Engineer: What is the target, and where does the antibody sit on it?

Analyst: It is a type 11 methyltransferase from Thiothrix, possibly just one domain. The modelled site spans a helix, strands and loops, mixing nonpolar patches with charged side chains. All structures and binding effects here are computed estimates that only experiments could confirm.

Engineer: The target sequence is: MFYKTLYPLYRKTGASTYFRKRRFDLIREMLALTPGQRVLEVGCSSGIDFMQFADQYQVMGVDVRDVPKVCDFPFRQLNAKSLPWPDRHFDAVVSIGVLEHIQPIDTLCAVTAEIRRVAKRFCVIVPSNGTWIEPHTWVPWWQLRGQHTKPPCAFELNYFSDEAWLQFPGFLDAVTKRYWHVPGVQNLMILG

The starting Fv, numbered sequentially along each chain, is: VH: QVQLQQSGAELSKPGASVKMSCKASGYIFTFIRMHWIKQRPGQGLEWIGYIKPRLGKTEYNQNFKDKATLTADKSSSTAYMELSSLTSEDSAVYYCARSLQGLDYWGQGTTLTVSS VL: DIQLTQSPSSLAVSAGDNVTMSCKSSQSLLKEAYLEQFLAWYQQKPGQSPKLLIYWASTRESGVPDRFTGSGSGTDFTLTISRVQVEDLAIYYCHQSLKGNTFGGGTKLEIK

Here is the predicted structure of the unmutated complex.
Amino acid sequence: MFYKTLYPLYRKTGASTYFRKRRFDLIREMLALTPGQRVLEVGCSSGIDFMQFADQYQVMGVDVRDVPKVCDFPFRQLNAKSLPWPDRHFDAVVSIGVLEHIQPIDTLCAVTAEIRRVAKRFCVIVPSNGTWIEPHTWVPWWQLRGQHTKPPCAFELNYFSDEAWLQFPGFLDAVTKRYWHVPGVQNLMILG
Amino acid sequence: QVQLQQSGAELSKPGASVKMSCKASGYIFTFIRMHWIKQRPGQGLEWIGYIKPRLGKTEYNQNFKDKATLTADKSSSTAYMELSSLTSEDSAVYYCARSLQGLDYWGQGTTLTVSS
Amino acid sequence: DIQLTQSPSSLAVSAGDNVTMSCKSSQSLLKEAYLEQFLAWYQQKPGQSPKLLIYWASTRESGVPDRFTGSGSGTDFTLTISRVQVEDLAIYYCHQSLKGNTFGGGTKLEIK
Repeated sequence: MFYKTLYPLYRKTGASTYFRKRRFDLIREMLALTPGQRVLEVGCSSGIDFMQFADQYQVMGVDVRDVPKVCDFPFRQLNAKSLPWPDRHFDAVVSIGVLEHIQPIDTLCAVTAEIRRVAKRFCVIVPSNGTWIEPHTWVPWWQLRGQHTKPPCAFELNYFSDEAWLQFPGFLDAVTKRYWHVPGVQNLMILG
Repeated sequence: QVQLQQSGAELSKPGASVKMSCKASGYIFTFIRMHWIKQRPGQGLEWIGYIKPRLGKTEYNQNFKDKATLTADKSSSTAYMELSSLTSEDSAVYYCARSLQGLDYWGQGTTLTVSS
Repeated sequence: DIQLTQSPSSLAVSAGDNVTMSCKSSQSLLKEAYLEQFLAWYQQKPGQSPKLLIYWASTRESGVPDRFTGSGSGTDFTLTISRVQVEDLAIYYCHQSLKGNTFGGGTKLEIK
């Protein structure tokens, strides 16, 4: 009911564009980005999230998937466990909705280390383990429900606590910030 | 599925102006730069400039900055090029092309003939 | 301004031959922010619009046969066509997009 009714309306009414803009502005503020800086997006998908950055910043995107691009900033298809740039090459690295999907844990460790390595600063956004609505299944209060409401094991997602995220090799000096992306959906920002 | 449809052939006199169009379909017009390229008969390709349709920002080849004006209409997904003060040197085929990771889709070209 | 010099200006080969053509730039085409070479190759068959073959010096565009290979870096770039087909008759242009945009003068390929 909820997913089938609200998600199409969310997309159709342009609400997703509004909340993406808010997230973009928050990322810019938290990273203190200035025009002309080098920005890498890890897990860029179609590139739509960073289109607004491309006018002000030197944006590069990477993704393991071969997804049709809608934006004209540069992309490379590669796995972020081994990034082909030198240490601190980018002024900022941003990753939105990617790290919660990465398996196995050794690969995730390598990805966090590479994000830290190539970035002067970084912002990683994942769903919070305290979110009221699970953003992949759109199930409300999913933490309190048993196996009946959890996604199948094919949806194995990394829902670590703030403290657990900060134990990953790339995040040892990071801080966390929680924010509500849309009503009911809370995200965790990991900032370094 | 991506298609760039250019306006038809033009016959003009010296000193006049002409405005040609490039209608985009099959992708989000405002997110991708549109370039314009000149090719005189039997000659190579010469870059005129591009427009970023989202903000209307342009960049021109210096040789064309007083000759060509690039505009875009977001509501109709159409890019325009106006050529002013026409001379016989402006007789050419003019292409529009979008720029993703290179100029991956080209229009069919608009032939301009400037004759006295 | 960045100048692109293509050589040879024309060549004629037999079907099945391998062909190499050169594009030389007056300046490095490395975009330091991305560490990519901002050079592309286009094919223009008689009476047709140009078609993208290679971008970033060596990345083949989708749908382009693997007998087309781009290589090079900095100021020196090559396009290689292995086992040339009759339908490869065209003029081939290199193009830089690092600073402004520049096309080379073209290399005309003829099949005997």

What happens with heavy-chain T30A plus light-chain Y34F?

Analyst: Predicted affinity is higher, so this mutant becomes the current lead. In CDR-L1, Phe34 loses tyrosine's hydrogen bond to the backbone of target Val59 but still packs against Gln58, Val59, Met60 and Pro74, suggesting the ring matters more than the hydroxyl. Heavy-chain position 30 makes no steady contact either way, though nearby Phe31 gains a backbone hydrogen bond with target Asp72. Neither substitution can be credited alone.

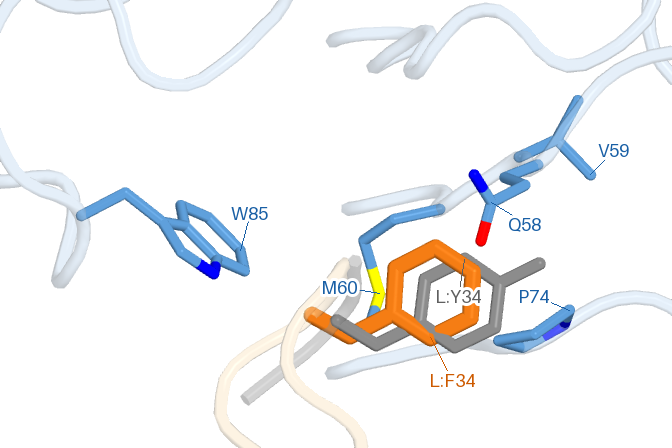
Light-chain Y34F, old side chain gray and new orange, with target Gln58, Val59, Met60, Pro74 and Trp85 in blue. Each close-up shows one of several predicted models, with close polar atoms joined by dashes; the discussion ignores those that don't recur across predictions.

Engineer: How about heavy-chain F31L with L55A?

Analyst: That mutant is far inferior by the score. Leu31 in CDR-H1 still meets target Val70 and Cys71 but loses the backbone bond with Asp72. Position 55 gives up only a faint contact. Heavy-chain Lys52 gains a salt bridge to target Asp55, while Gln101 releases target Pro74 and Phe75, so the cost may be spread across loops.

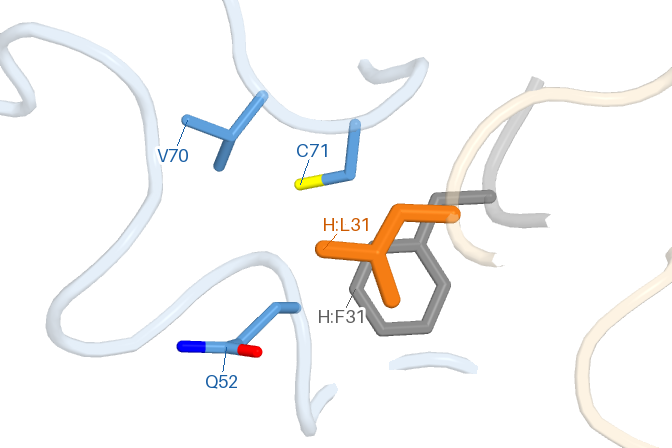
Heavy-chain F31L beside target Gln52, Val70 and Cys71.

Engineer: And heavy-chain F31I with R54W?

Analyst: Predicted affinity is much lower, and no reliable pose emerges. Tryptophan cannot reproduce the salt bridge from Arg54 in CDR-H2 to target Asp55, and branched isoleucine may fit poorly against Val70 and Cys71. Either explanation is an inference.

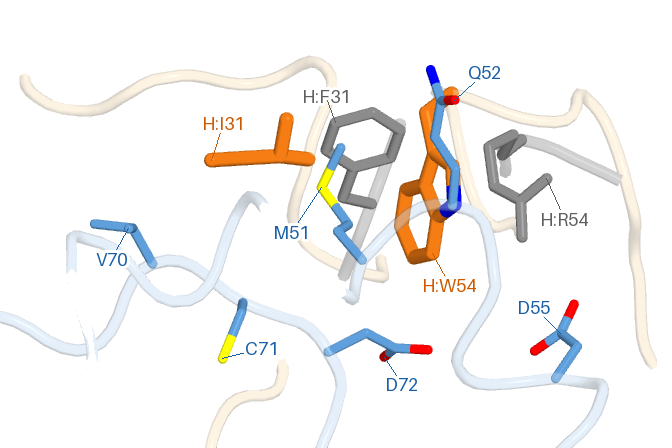
Heavy-chain F31I and R54W with target Met51, Gln52, Asp55, Val70, Cys71 and Asp72.

Engineer: What do light-chain F38Y and E61Q do?

Analyst: They raise predicted affinity and join the current lead. Tyr38 only grazes target Pro74, and position 61 has no steady contact before or after. Heavy-chain Phe31 and Arg54 gain packing on target Met51, and Ile32 on Val70, while Phe31 and Gln101 lose hydrogen bonds to the target backbone. The benefit may be indirect.

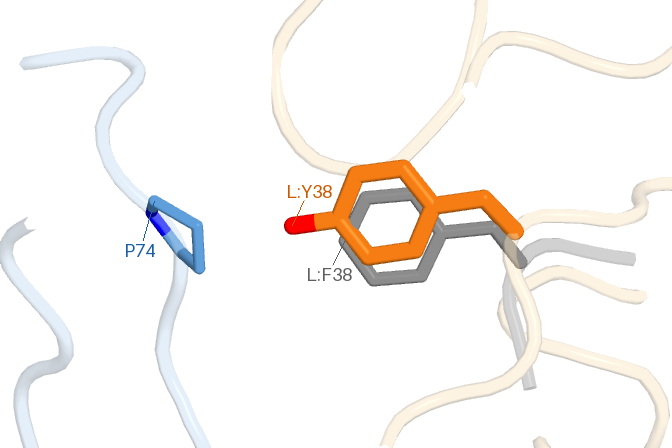
Light-chain F38Y near target Pro74.

Engineer: What about heavy-chain R33T and S99L?

Analyst: By the score, the pair is inferior. Arg33 in CDR-H1 packs against target Asp72 and forms a salt bridge and hydrogen bonds with it; Thr33 keeps only the bond from its own backbone. Position 99 stays marginal. Losing the positive charge plausibly hurts, even though heavy-chain Lys52 now pairs with Asp72.

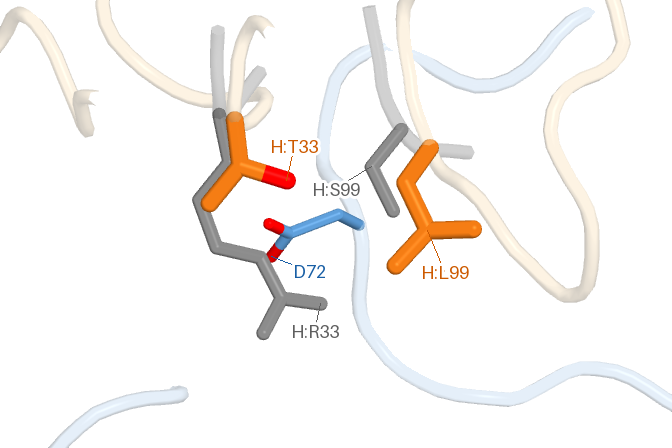
Heavy-chain R33T and S99L with target Asp72.

Engineer: Suppose we combine heavy-chain S99E and light-chain Y38R?

Analyst: Predicted affinity falls sharply. Before and after, these positions merely brush target Asp72 and Pro74, respectively. Glutamate near Asp72 could be repelled, and light-chain Ala33 loses its packing on target Gln58, but the contacts do not clearly explain so large a drop.

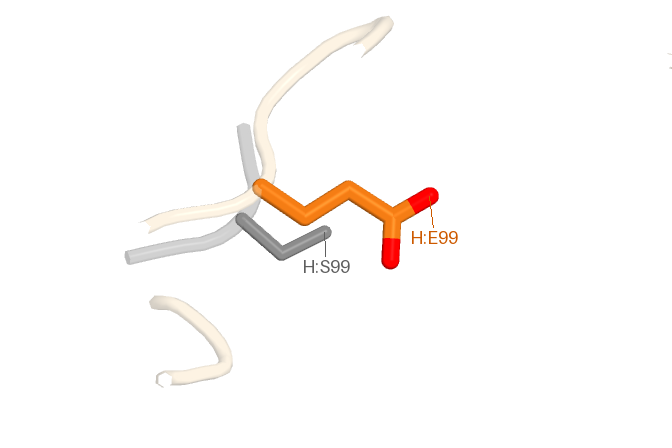
Heavy-chain S99E, with no target residue close enough to draw.

Engineer: How does heavy-chain F31L fare with light-chain K31N?

Analyst: It is far inferior by the score, with no dependable pose. The lead's heavy-chain Phe31 covers target Ile48, Met51, Val70 and Cys71, whereas light-chain Lys31 hardly reaches Gln58. Leucine is therefore the likelier culprit, though it is never tested alone.

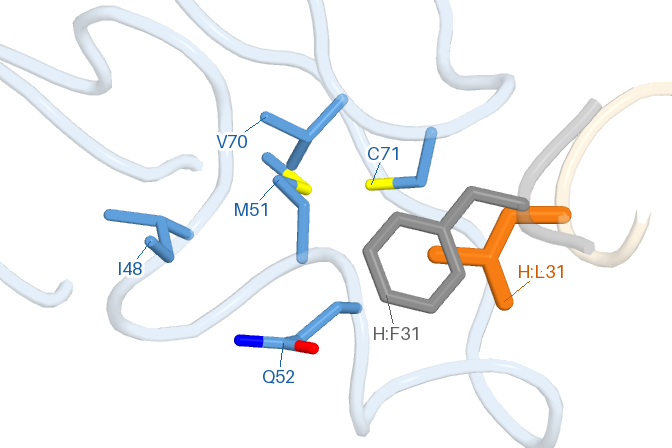
Heavy-chain F31L with target Ile48, Met51, Gln52, Val70 and Cys71.

Engineer: And heavy-chain F31Q by itself?

Analyst: Predicted affinity is higher, making this the current lead. Gln31 keeps target Met51 and Cys71, gives up Ile48 and Val70, and restores the backbone bond with Asp72. Heavy-chain Lys52 now forms salt bridges to target Asp55 and Asp72, while Arg54 leaves Asp55 and Met51. A flexible, polar side chain may suit this partly acidic surface better than purely hydrophobic ones do.

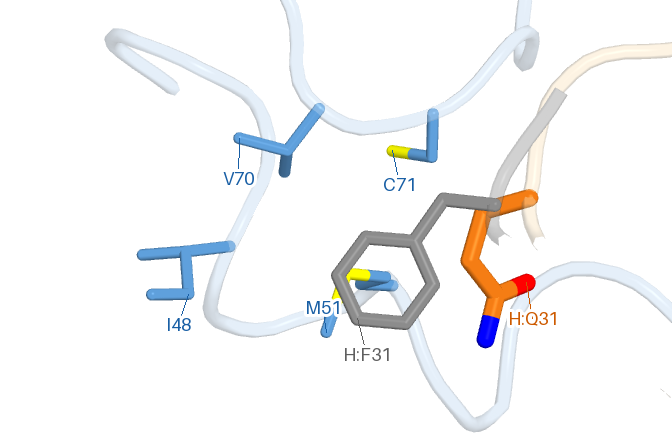
Heavy-chain F31Q with target Ile48, Met51, Val70 and Cys71.

Engineer: What comes of heavy-chain L100V plus light-chain E36D?

Analyst: The result is lower predicted affinity. In CDR-H3, Val100 holds target Lys69 but no longer reaches Asp72. Light-chain Asp36 keeps the salt bridge to target Arg76 without glutamate's packing. Heavy-chain Gln31 also loses its backbone bond. Both side chains are shorter, so reach probably matters at one position or both.

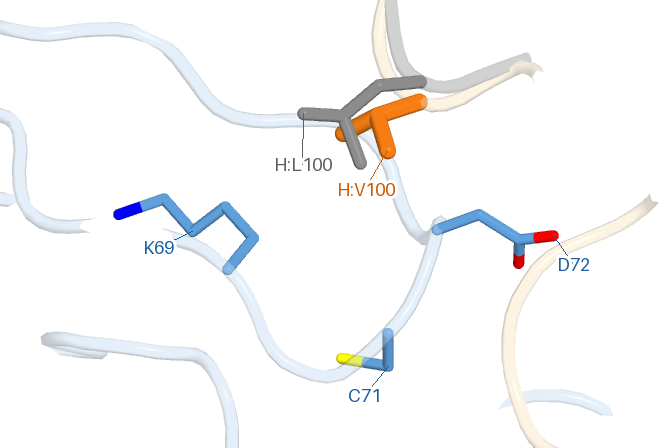
Heavy-chain L100V with target Lys69, Cys71 and Asp72.

Engineer: What about light-chain A33L and F34L?

Analyst: The mutant is greatly inferior by the score and cannot be placed with confidence. In the lead, Ala33 fits against target Arg38 and Gln58, beside Phe34 on the patch around Met60. Leucine may crowd the first spot or fail to replace the flat ring at the second.

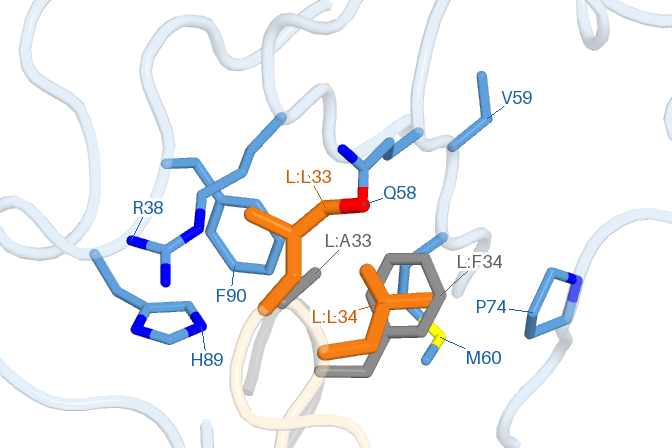
Light-chain A33L and F34L with target Arg38, Gln58, Val59, Met60, Pro74, His89 and Phe90.

Engineer: Does heavy-chain Q101N change anything?

Analyst: Predicted affinity is essentially unchanged, and the lead keeps glutamine. The shorter amide trades packing on target Phe75 for a hydrogen bond to its backbone, apparently an even exchange.

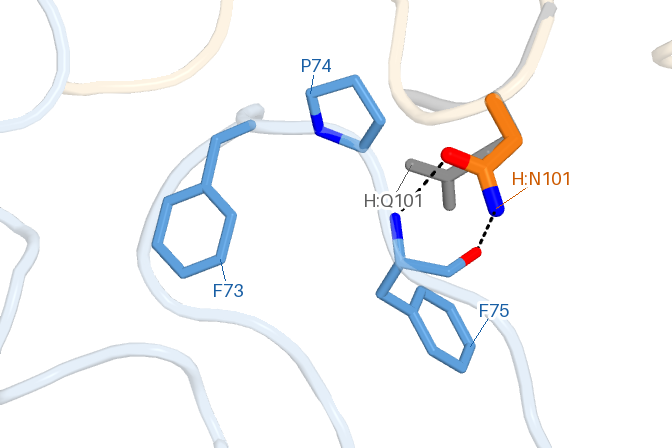
Heavy-chain Q101N with target Phe73, Pro74 and Phe75.

Engineer: And heavy-chain I32L with R54K?

Analyst: Together they give much lower predicted affinity. Leu32 retains target Cys71 and Asp72 but loses Val70, while position 54 stays peripheral. Heavy-chain Gln31 loses its backbone bond and Gln101 its packing on target Phe75. Isoleucine's shape may help seat CDR-H1, although the pair leaves that unproven.

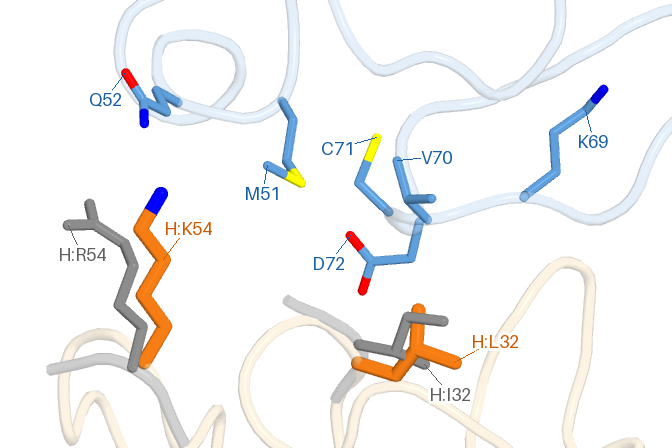
Heavy-chain I32L and R54K with target Met51, Gln52, Lys69, Val70, Cys71 and Asp72.

Engineer: What does heavy-chain K52N do alone?

Analyst: It leaves the design far inferior by the score. Lys52 in CDR-H2 bridges target Asp55 and Asp72, whereas the short, neutral asparagine makes no steady contact. This isolated substitution points strongly to a need for a long, positive side chain.

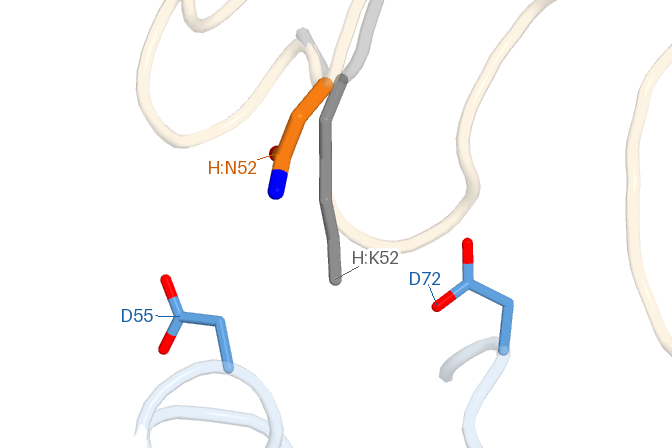
Heavy-chain K52N with target Asp55 and Asp72.

Engineer: How about heavy-chain K52Q with light-chain L35E?

Analyst: Predicted affinity drops steeply, and the pose is uncertain. Glutamine also lacks the charge for those aspartates. Glutamate replaces a leucine that rests on target Trp85, Pro86 and His89, where a charge would probably be unwelcome, but its share of the loss is unknown.

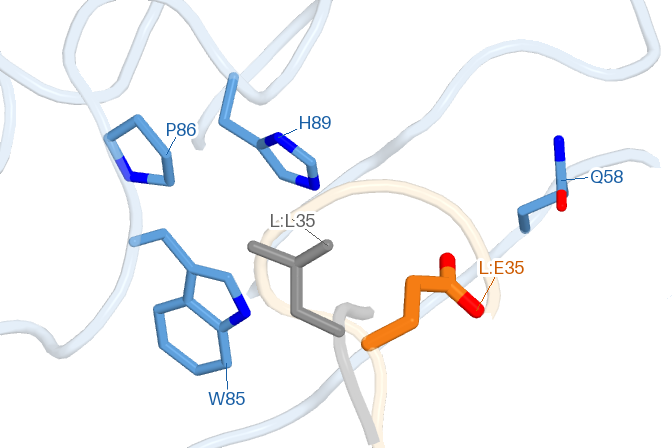
Light-chain L35E, laid onto the earlier design's pose, with target Gln58, Trp85, Pro86 and His89.

Engineer: And heavy-chain S99G?

Analyst: That lowers predicted affinity. Glycine, like serine, only skims target Asp72, yet heavy-chain Lys52 loses its salt bridge there. Serine may support the local geometry, which would also fit the poorer mutants carrying leucine or glutamate here.

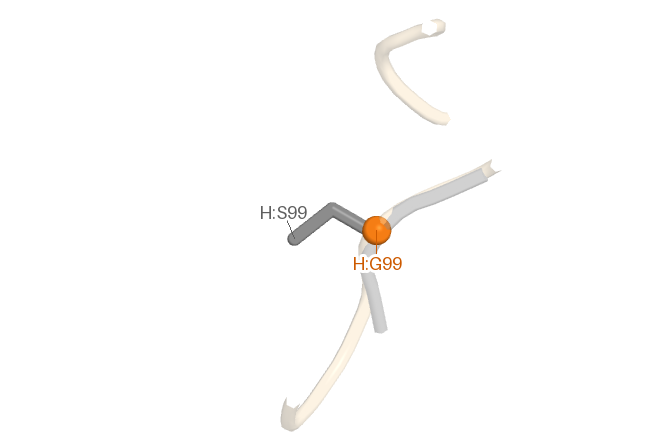
Heavy-chain S99G, with no target residue near enough to draw.

Engineer: Which design is best overall?

Analyst: The one carrying heavy-chain T30A and F31Q with light-chain Y34F, F38Y and E61Q. It is far superior to the start by the score, and its predicted interface is confident.

Its sequence is: VH: QVQLQQSGAELSKPGASVKMSCKASGYIFAQIRMHWIKQRPGQGLEWIGYIKPRLGKTEYNQNFKDKATLTADKSSSTAYMELSSLTSEDSAVYYCARSLQGLDYWGQGTTLTVSS VL: DIQLTQSPSSLAVSAGDNVTMSCKSSQSLLKEAFLEQYLAWYQQKPGQSPKLLIYWASTRQSGVPDRFTGSGSGTDFTLTISRVQVEDLAIYYCHQSLKGNTFGGGTKLEIK

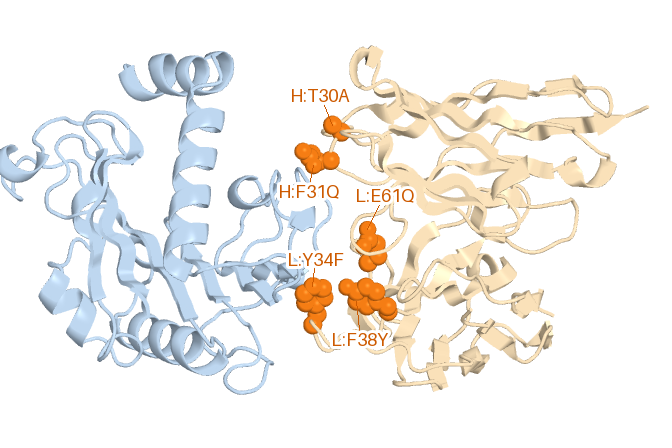
The final complex, target pale blue and binder pale orange, with side chains that differ from the start as orange spheres.

Engineer: So what does this target want from a binder?

Analyst: On the heavy chain, the predictions favor positive side chains facing the target's aspartates: Lys52 for Asp55 and Asp72, and probably Arg33 for Asp72. They prefer glutamine at 31, with Ile28 and Ile32 on target Val70 and Leu100 reaching Lys69 and Asp72. Serine suits position 99, and either amide serves at 101.

On the light chain, they favor a small residue at 33, an aromatic ring at 34 over target Met60 and Pro74, nonpolar Leu35 against Trp85, and Glu36 paired with Arg76. Trp56, never varied, adds packing from Pro74 through Arg76.

The clearest things to avoid are neutralizing heavy-chain Lys52 and putting glycine at 99. Leucine or isoleucine at heavy-chain 31, shortened contact residues, and a charge at light-chain 35 also look unfavorable, though that evidence comes only from paired substitutions.